# Mutational analysis of a minibinder against a PAC domain-containing protein

The target is a PAC domain-containing protein from Bilateria.

Target sequence: MAGGRRGLVAPQNTFLENIVRRSNDTNFVLGNAQIVDWPIVYSNDGFCKLSGYHRAEVMQKSSTCSFMYGELTDKETGGKVQQTFENYEMNSFEILMYKKNRMPVWFFVKIAPIRNEQDKVVLFLCTFSDITAFKQPIEDDSVKGWRDTEF

Starting binder sequence: MTERERRRAAALAEIRELLEELLADEPDAPERVQDIIDILASLRPESFEIVKGFFRAAIEARRRSQ

The predicted pose of the binder on its target:
Amino acid sequence: MAGGRRGLVAPQNTFLENIVRRSNDTNFVLGNAQIVDWPIVYSNDGFCKLSGYHRAEVMQKSSTCSFMYGELTDKETGGKVQQTFENYEMNSFEILMYKKNRMPVWFFVKIAPIRNEQDKVVLFLCTFSDITAFKQPIEDDSVKGWRDTEF
Amino acid sequence: MTERERRRAAALAEIRELLEELLADEPDAPERVQDIIDILASLRPESFEIVKGFFRAAIEARRRSQ
């Protein structure tokens, strides 16, 4: 198990580098971290298309996006998302949420606190990817005969 | 004005221009732009570049979807 080692260059800020590399094709919101419930102050067109909400509809909503939670959303995961914001932490989650049309979607959510020169968190940058295709089981009848009999 | 202060002011002006373009069709755009600028004004240079990168990508994506 010696794999997973970084190469010649140790990343000084791997999470930050990941966020920067993805900026060109991301769905994101920015939340005001200094206001209770961290209200969304900006959402890009990608997020609006992904979630099905118009930008005006999501303004003033929490950057946790708890307004997108629903019946199948795991409450424990939602609680961990809340804790991440409350503790001003960097974190990521796979969480099932709902589009405006109530379609359930598995999101990969990355949360990054952004600090000012006084080391105070002033923004949350949150990015979203649809990972539903990677979460669905194979249900094709043509493979029933050799389907894995145990989970 | 120090070189650092000069670079910060130029970067804020660039972000304001990006935001004005991104929010051009919205009726409360000037207030929203100013609110975001007020939040960004104190960011560390590294963090500022990250946020600027996201706004630049947003403009590029919108132009491609035209």
């Amino acid at each position: 198990m010696a794999g997973g080692r970084r190469g010649l260059v140790a990343p000084q800020n791997t999470f930050l580098e990941n966020i920067v590399r993805r900026s060109n094709d991301t769905n994101f919101v920015l939340g005001n971290a200094q206001i209770v419930d961290w209200p969304i102050v900006y959402s890009n067109d990608g997020f609006c298309k992904l979630s099905g909400y118009h930008r005006a509809e999501v303004m003033q909503k929490s950057s946790t996006c708890s307004f997108m939670y629903g019946e199948l959303t795991d409450k424990e995961t939602g609680g961990k998302v809340q804790q991440t914001f409350e503790n001003y932490e960097m974190n990521s989650f796979e969480i099932l949420m709902y589009k405006k049309n109530r379609m359930p979607v598995w999101f990969f959510v990355k949360i990054a606190p952004i600090r000012n020169e006084q080391d105070k968190v002033v923004l949350f940058l949150c990015t979203f990817s649809d990972i539903t295709a990677f979460k669905q089981p194979i249900e094709d009848d043509s493979v029933k005969g050799w389907r894995d009999t145990e989970f | 004005m120090t070189e650092r202060e000069r670079r910060r002011a130029a970067a804020l002006a660039e972000i304001r221009e990006l935001l004005e373009e991104l929010l051009a069709d919205e009726p409360d755009a000037p207030e929203r732009v100013q609110d975001i600028i007020d939040i960004l004004a104190s960011l560390r240079p590294e963090s500022f570049e990250i946020v600027k990168g996201f706004f630049r990508a947003a403009i590029e994506a919108r132009r491609r979807s035209q």

All structures and binding outcomes described here come from computation, and none has been measured.

## 1. Mutant L40F/R64Y

The L40F/R64Y mutant is predicted to be a far worse binder than the running best, here the starting design. In binder helix 2, Phe40 rests against target Leu123, which Leu40 only grazes. In helix 3, Tyr64 loses the faint contact of Arg64 with target Asn24, which binder Ala61 now meets instead. These small shifts do not explain so large a decline, and both mutations are discarded.

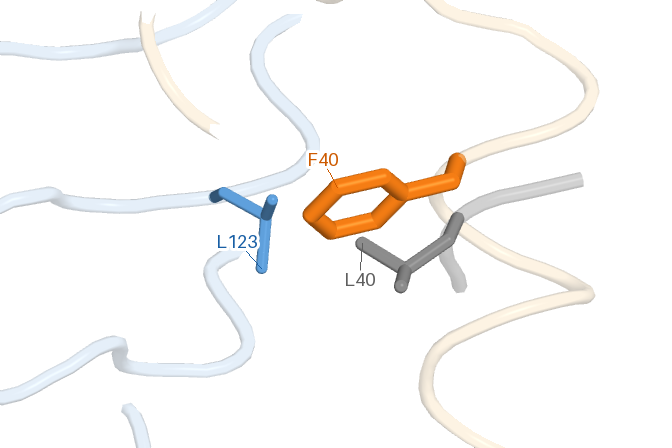
L40F beside target Leu123, with the old side chain in gray, the new one in orange and target residues in blue. Each close-up shows one of several predicted models, with close polar atoms joined by dashes; the text goes by what most predictions agree on, which may be fewer bonds.

## 2. Mutant I50L

For mutant I50L, predicted target binding is essentially preserved. Ile50 in binder helix 3 lies against target Leu16, whereas Leu50 lies against target Leu125. Exchanging one nonpolar partner for another appears to be an even trade, and the running best keeps Ile50.

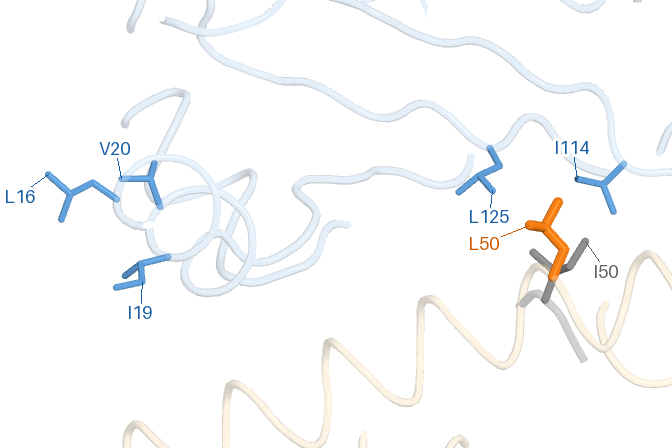
I50L among target Leu16, Ile19, Val20, Ile114 and Leu125.

## 3. Mutant R8N/E60M/R62G

With R8N/E60M/R62G, the binder is expected to bind the target far less avidly. Two salt bridges disappear, one from Arg8 in binder helix 1 to target Glu117 and one from Arg62 in helix 3 to target Asp45. Met60 also gives up the marginal contact of Glu60 with target Asn24. The lost charge pairs are a plausible cause, and glycine may loosen the helix, but the effects cannot be separated. None of the mutations is kept.

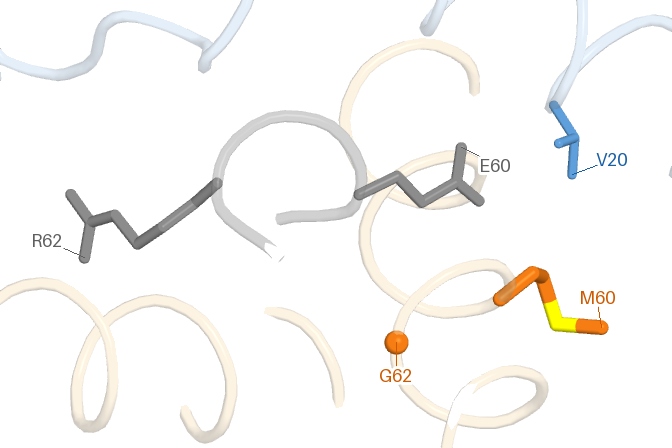
R62G and E60M with target Val20, the old binder superposed on the new pose.

## 4. Mutant P45S/F55Y

For the P45S/F55Y mutant, the computed affinity declines steeply. In the running best, Pro45 at the start of binder helix 3 just brushes target Glu117, while Phe55 sits against target Leu30 and Tyr42. The mutant cannot be placed reliably on the target, so its contacts cannot be read. Phe55 has the more substantial contacts to lose, although this pair alone does not assign the cause. Both mutations are dropped.

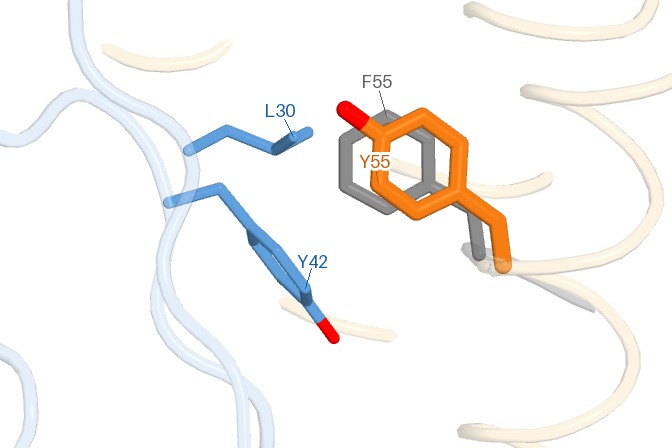
F55Y with target Leu30 and Tyr42.

## 5. Mutant L22M/L23F/P45M

The L22M/L23F/P45M mutant is predicted to be about as good a binder as the running best. Leu22 and Leu23 in binder helix 1 both contact target Tyr42. Met22 retains that contact, reaches target Arg55 and Met59, and forms a backbone hydrogen bond with that arginine. Phe23 moves from Tyr42 to Met59, and Met45 loses the proline's light touch on target Glu117. The additional contacts bring no net benefit, and the running best is unchanged.

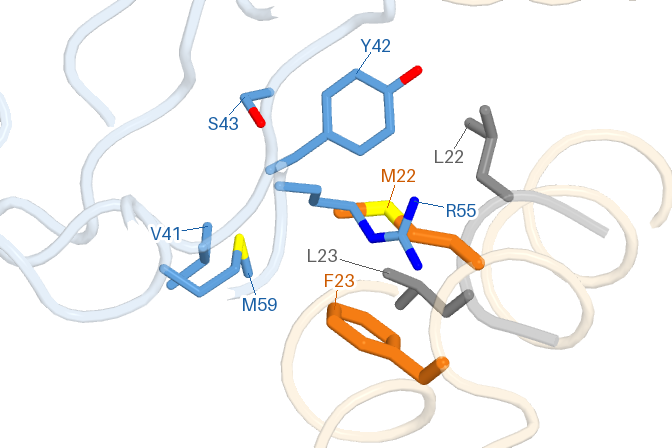
L22M and L23F with target Val41, Tyr42, Ser43, Arg55 and Met59, the old binder superposed on the new pose.

## 6. Mutant F55Y

For mutant F55Y, predicted target binding is greatly diminished. Where binder Phe55 nestles against target Leu30 and Tyr42, tyrosine again leaves the complex without a dependable arrangement. This mutation is therefore enough to produce a loss like that of mutant 4. Tyrosine adds only a hydroxyl group, which suggests that the site lacks either room for it or a hydrogen-bonding partner. Phe55 stays.

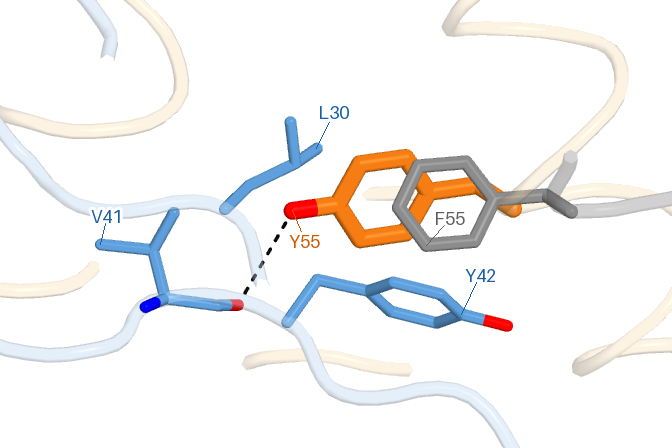
F55Y with target Leu30, Val41 and Tyr42.

## 7. Mutant F55I

With F55I, the binder is expected to hold the target much less tightly. Ile55 loses the phenylalanine's contact with target Leu30 and only skims target Phe28 and Tyr42. Nonpolar character alone thus seems insufficient, since a shorter, branched side chain probably cannot fill the space of a flat ring. Together with F55Y, this points to a close fit around Phe55, which is retained.

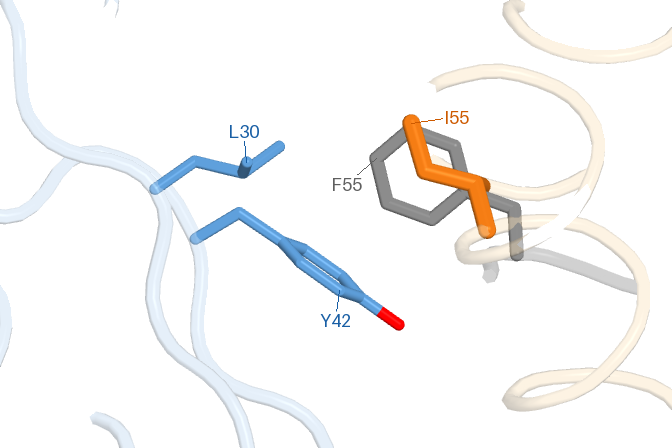
F55I with target Leu30 and Tyr42.

## 8. Mutant I39L

For the I39L mutant, the computed affinity improves. Ile39 in binder helix 2 touches target Asn32, Val122 and Leu123, and Leu39 keeps Asn32 and Leu123 without adding a partner. The contacts therefore do not explain the gain. Leucine branches farther from the backbone and generally suits helices better, which may help it settle against these target strands. This mutant becomes the running best.

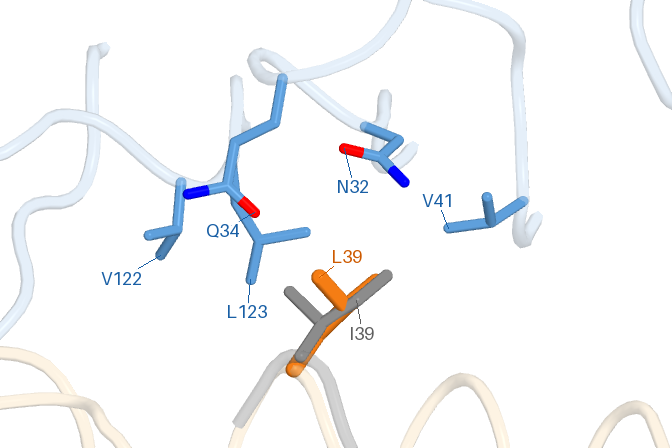
I39L with target Asn32, Gln34, Val41, Val122 and Leu123.

## 9. Mutant R32Q/L40M/F54H

The R32Q/L40M/F54H mutant is predicted to be a better binder than the running best. In binder helix 2, Gln32 has less contact with target Met59 than Arg32 does, and Met40 loses the leucine's marginal contact with target Leu123. In helix 3, His54 keeps target Phe28 and Leu125 but lets go of Thr26 and Thr127, while binder Val51 gains target Ile114.

Removing the positive charge at position 32 may ease the approach to target Arg55, and histidine preserves a flat ring on the nonpolar patch. No single mutation can be credited, however, and all three are carried forward.

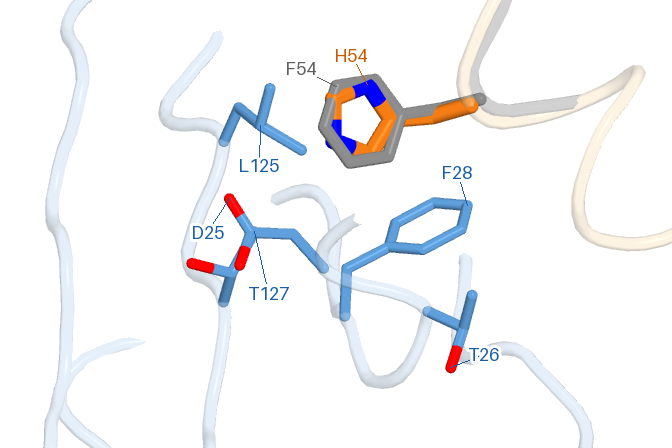
F54H with target Asp25, Thr26, Phe28, Leu125 and Thr127.

## 10. Mutant I36L/F48L

For mutant I36L/F48L, predicted target binding is enhanced. In binder helix 2, Ile36 contacts target Tyr42, whereas Leu36 spans both Val41 and Tyr42. Position 48 in helix 3 stays off the target with either residue. Elsewhere, binder Arg8, Leu19 and Met40 settle against target Glu117, Tyr42 and Leu123, respectively, and binder Val51 leaves target Ile114. A snugger fit around Leu36 is plausible, but F48L could contribute indirectly through the binder's fold. Both mutations join the running best.

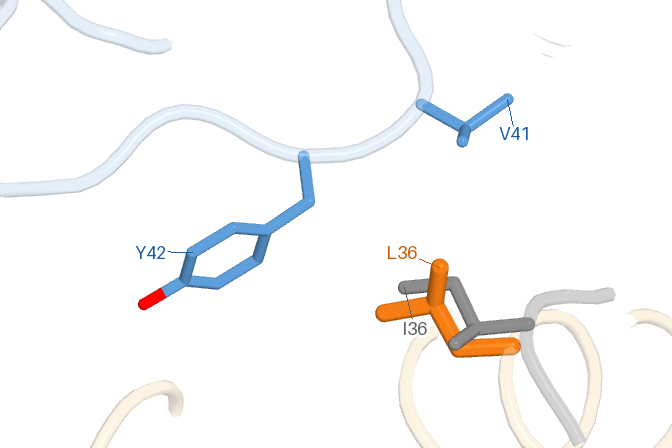
I36L with target Val41 and Tyr42.

## 11. Mutant R44K

With R44K, the binder is expected to bind the target much as before. Arg44, in the loop between binder helices 2 and 3, lies along target Asn116 and Glu117 and forms a salt bridge with Asp119. Lysine maintains these interactions and loses only a hydrogen bond to the Asn116 backbone. A long, positively charged side chain thus appears sufficient at this acidic loop. The running best keeps Arg44.

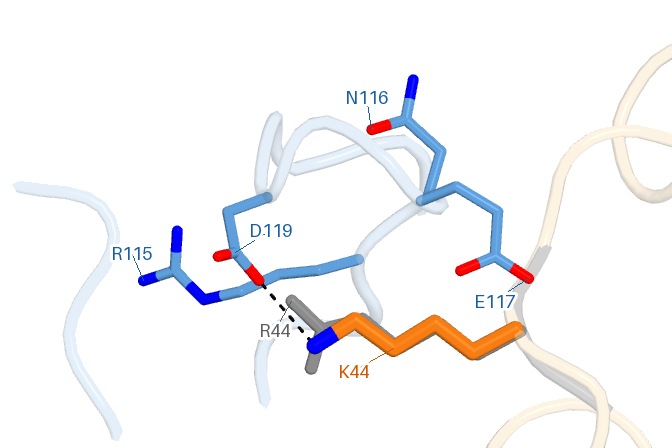
R44K with target Arg115, Asn116, Glu117 and Asp119.

## 12. Mutant M40F

For the M40F mutant, the computed affinity holds roughly steady. Binder Met40 contacts target Leu123, and Phe40 extends to Leu30 as well, with no evident benefit. Because the ring is tolerated here, the decline of mutant 1 may reflect R64Y or the different surrounding sequence. Met40 remains in the running best.

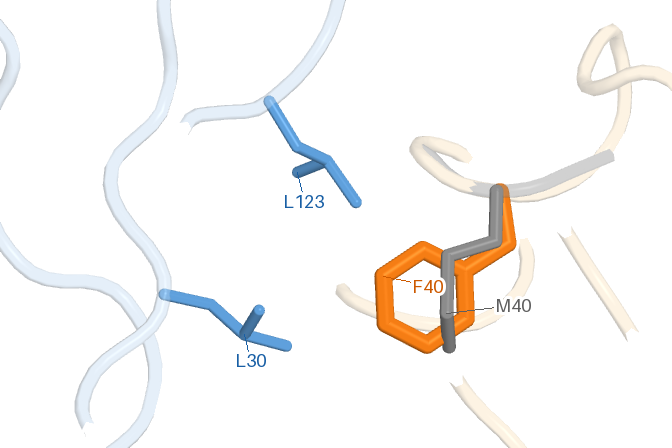
M40F with target Leu30 and Leu123.

## 13. Mutant R8K/L19H/A57N

The R8K/L19H/A57N mutant is predicted to be a far worse binder than the running best. In binder helix 1, Lys8 keeps the salt bridge to target Glu117 but loses the arginine's close packing, and His19 replaces leucine against target Tyr42. In helix 3, Asn57 grazes target Asn24 and Thr26, where Ala57 has no lasting contact.

The interface also rearranges. Binder Leu23 and Asp28 engage target Arg55, and binder Glu26 forms a hydrogen bond with target His54. Meanwhile, binder Gln32 loses a hydrogen bond to target Arg55, and binder Leu36 and Met40 lose target Val41 and Leu123. The new polar contacts may not compensate for weaker helix 2 packing, but the responsible mutation is unresolved. All three are discarded.

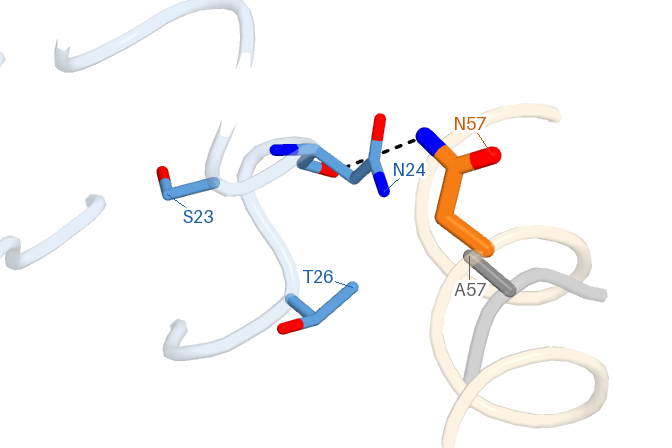
A57N with target Ser23, Asn24 and Thr26.

## 14. Mutant G53R/H54T/R62E

For mutant G53R/H54T/R62E, predicted target binding is diminished. Within binder helix 3, neither Gly53 nor Arg53 engages the target, and Thr54 keeps target Phe28 but loses Leu125. Glu62 replaces the salt bridge to target Asp45 with an encounter between two negative charges. Binder Ala58 gains target Phe28 and binder Arg44 gains a backbone hydrogen bond with target Arg115, while binder Leu19 leaves target Tyr42. Charge repulsion and the missing ring are both plausible causes, and the mutant is not kept.

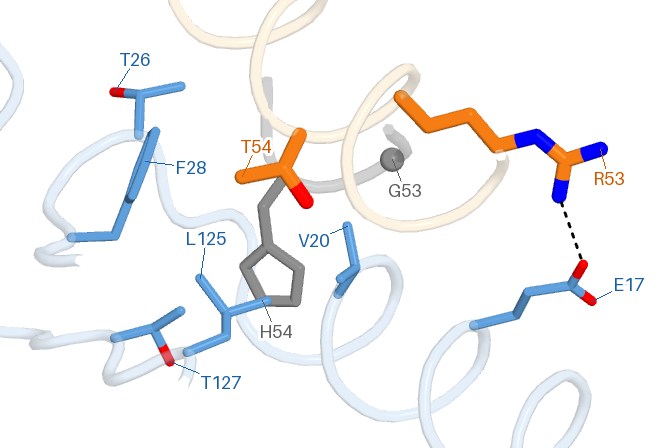
H54T and G53R with target Glu17, Val20, Thr26, Phe28, Leu125 and Thr127.

## 15. Mutant L19V/L22I

With L19V/L22I, the binder is expected to bind the target less avidly. In binder helix 1, Val19 no longer reaches target Tyr42, although Ile22 meets it more fully than Leu22 does. Binder Leu23 and Met40 lose target Tyr42 and Leu123, respectively, while binder Leu39 gains target Val41. Two side chains that branch next to the backbone may disturb the helix and its cover over Tyr42. Both leucines are retained.

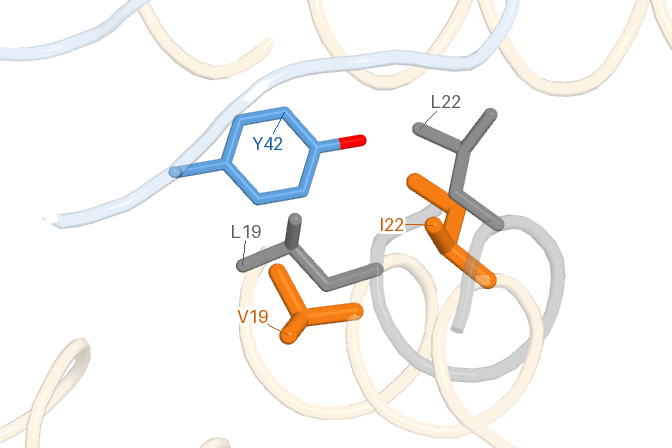
L22I and L19V with target Tyr42.

## 16. Mutant Q32I

For the Q32I mutant, the computed affinity is about unchanged. In the running best, binder Gln32 forms a hydrogen bond with target Arg55. Ile32 makes no persistent target contact, and binder Leu23 now leans against that arginine. The hydrogen bond therefore seems dispensable or readily compensated. The running best keeps Gln32.

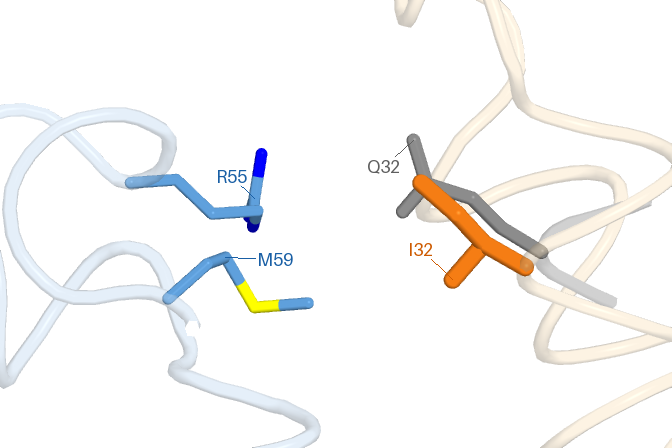
Q32I with target Arg55 and Met59.

## Final design and target preferences

The overall best is mutant 10, which carries R32Q/I36L/I39L/L40M/F48L/F54H relative to the starting design. It is predicted to bind far better than the start, with a confidently modelled interface.

Final binder sequence: MTERERRRAAALAEIRELLEELLADEPDAPEQVQDLIDLMASLRPESLEIVKGHFRAAIEARRRSQ

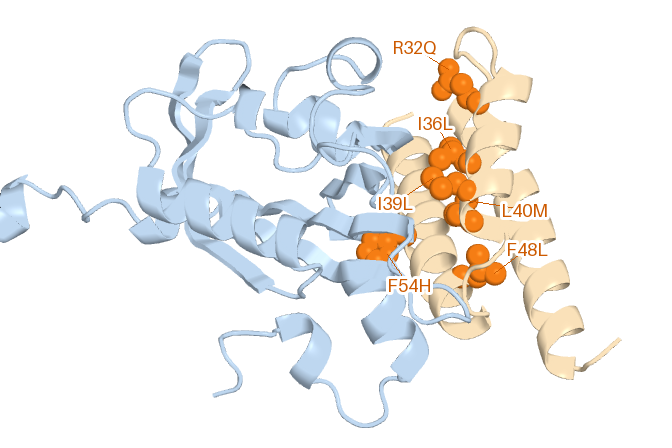
The final complex, with the target in pale blue, the binder in pale orange and side chains that differ from the start as orange spheres.

The predictions favor closely fitted, mostly nonpolar side chains over the target's strands. The clearest requirement is binder Phe55, against target Phe28, Leu30 and Tyr42. Leucine is favored at binder position 39, beside target Asn32, Val122 and Leu123. The best design also places Leu19, Leu23 and Leu36 around target Tyr42, Leu43 on target Ile114 and Val122, and His54 on target Phe28 and Leu125, although these residues were not tested singly. Binder position 40 accepts methionine or phenylalanine at target Leu123.

Around this patch, the predictions favor complementary charges. Binder Arg4 and Arg8 pair with target Glu117, binder Arg62 with target Asp45, and binder Glu26 with target Arg55. Position 44 takes arginine or lysine opposite target Asp119, and the nearby binder Ser42 forms a backbone hydrogen bond with target Glu117. Position 32 accepts either uncharged residue tried.

The predictions disfavor tyrosine and isoleucine at binder position 55. On the weaker evidence of combined mutations, they also disfavor removing the charges at positions 8 and 62, placing an acid opposite target Asp45, replacing Leu19 with a shorter or polar residue, and losing the ring at position 54. Extra contacts alone do not reliably improve predicted binding.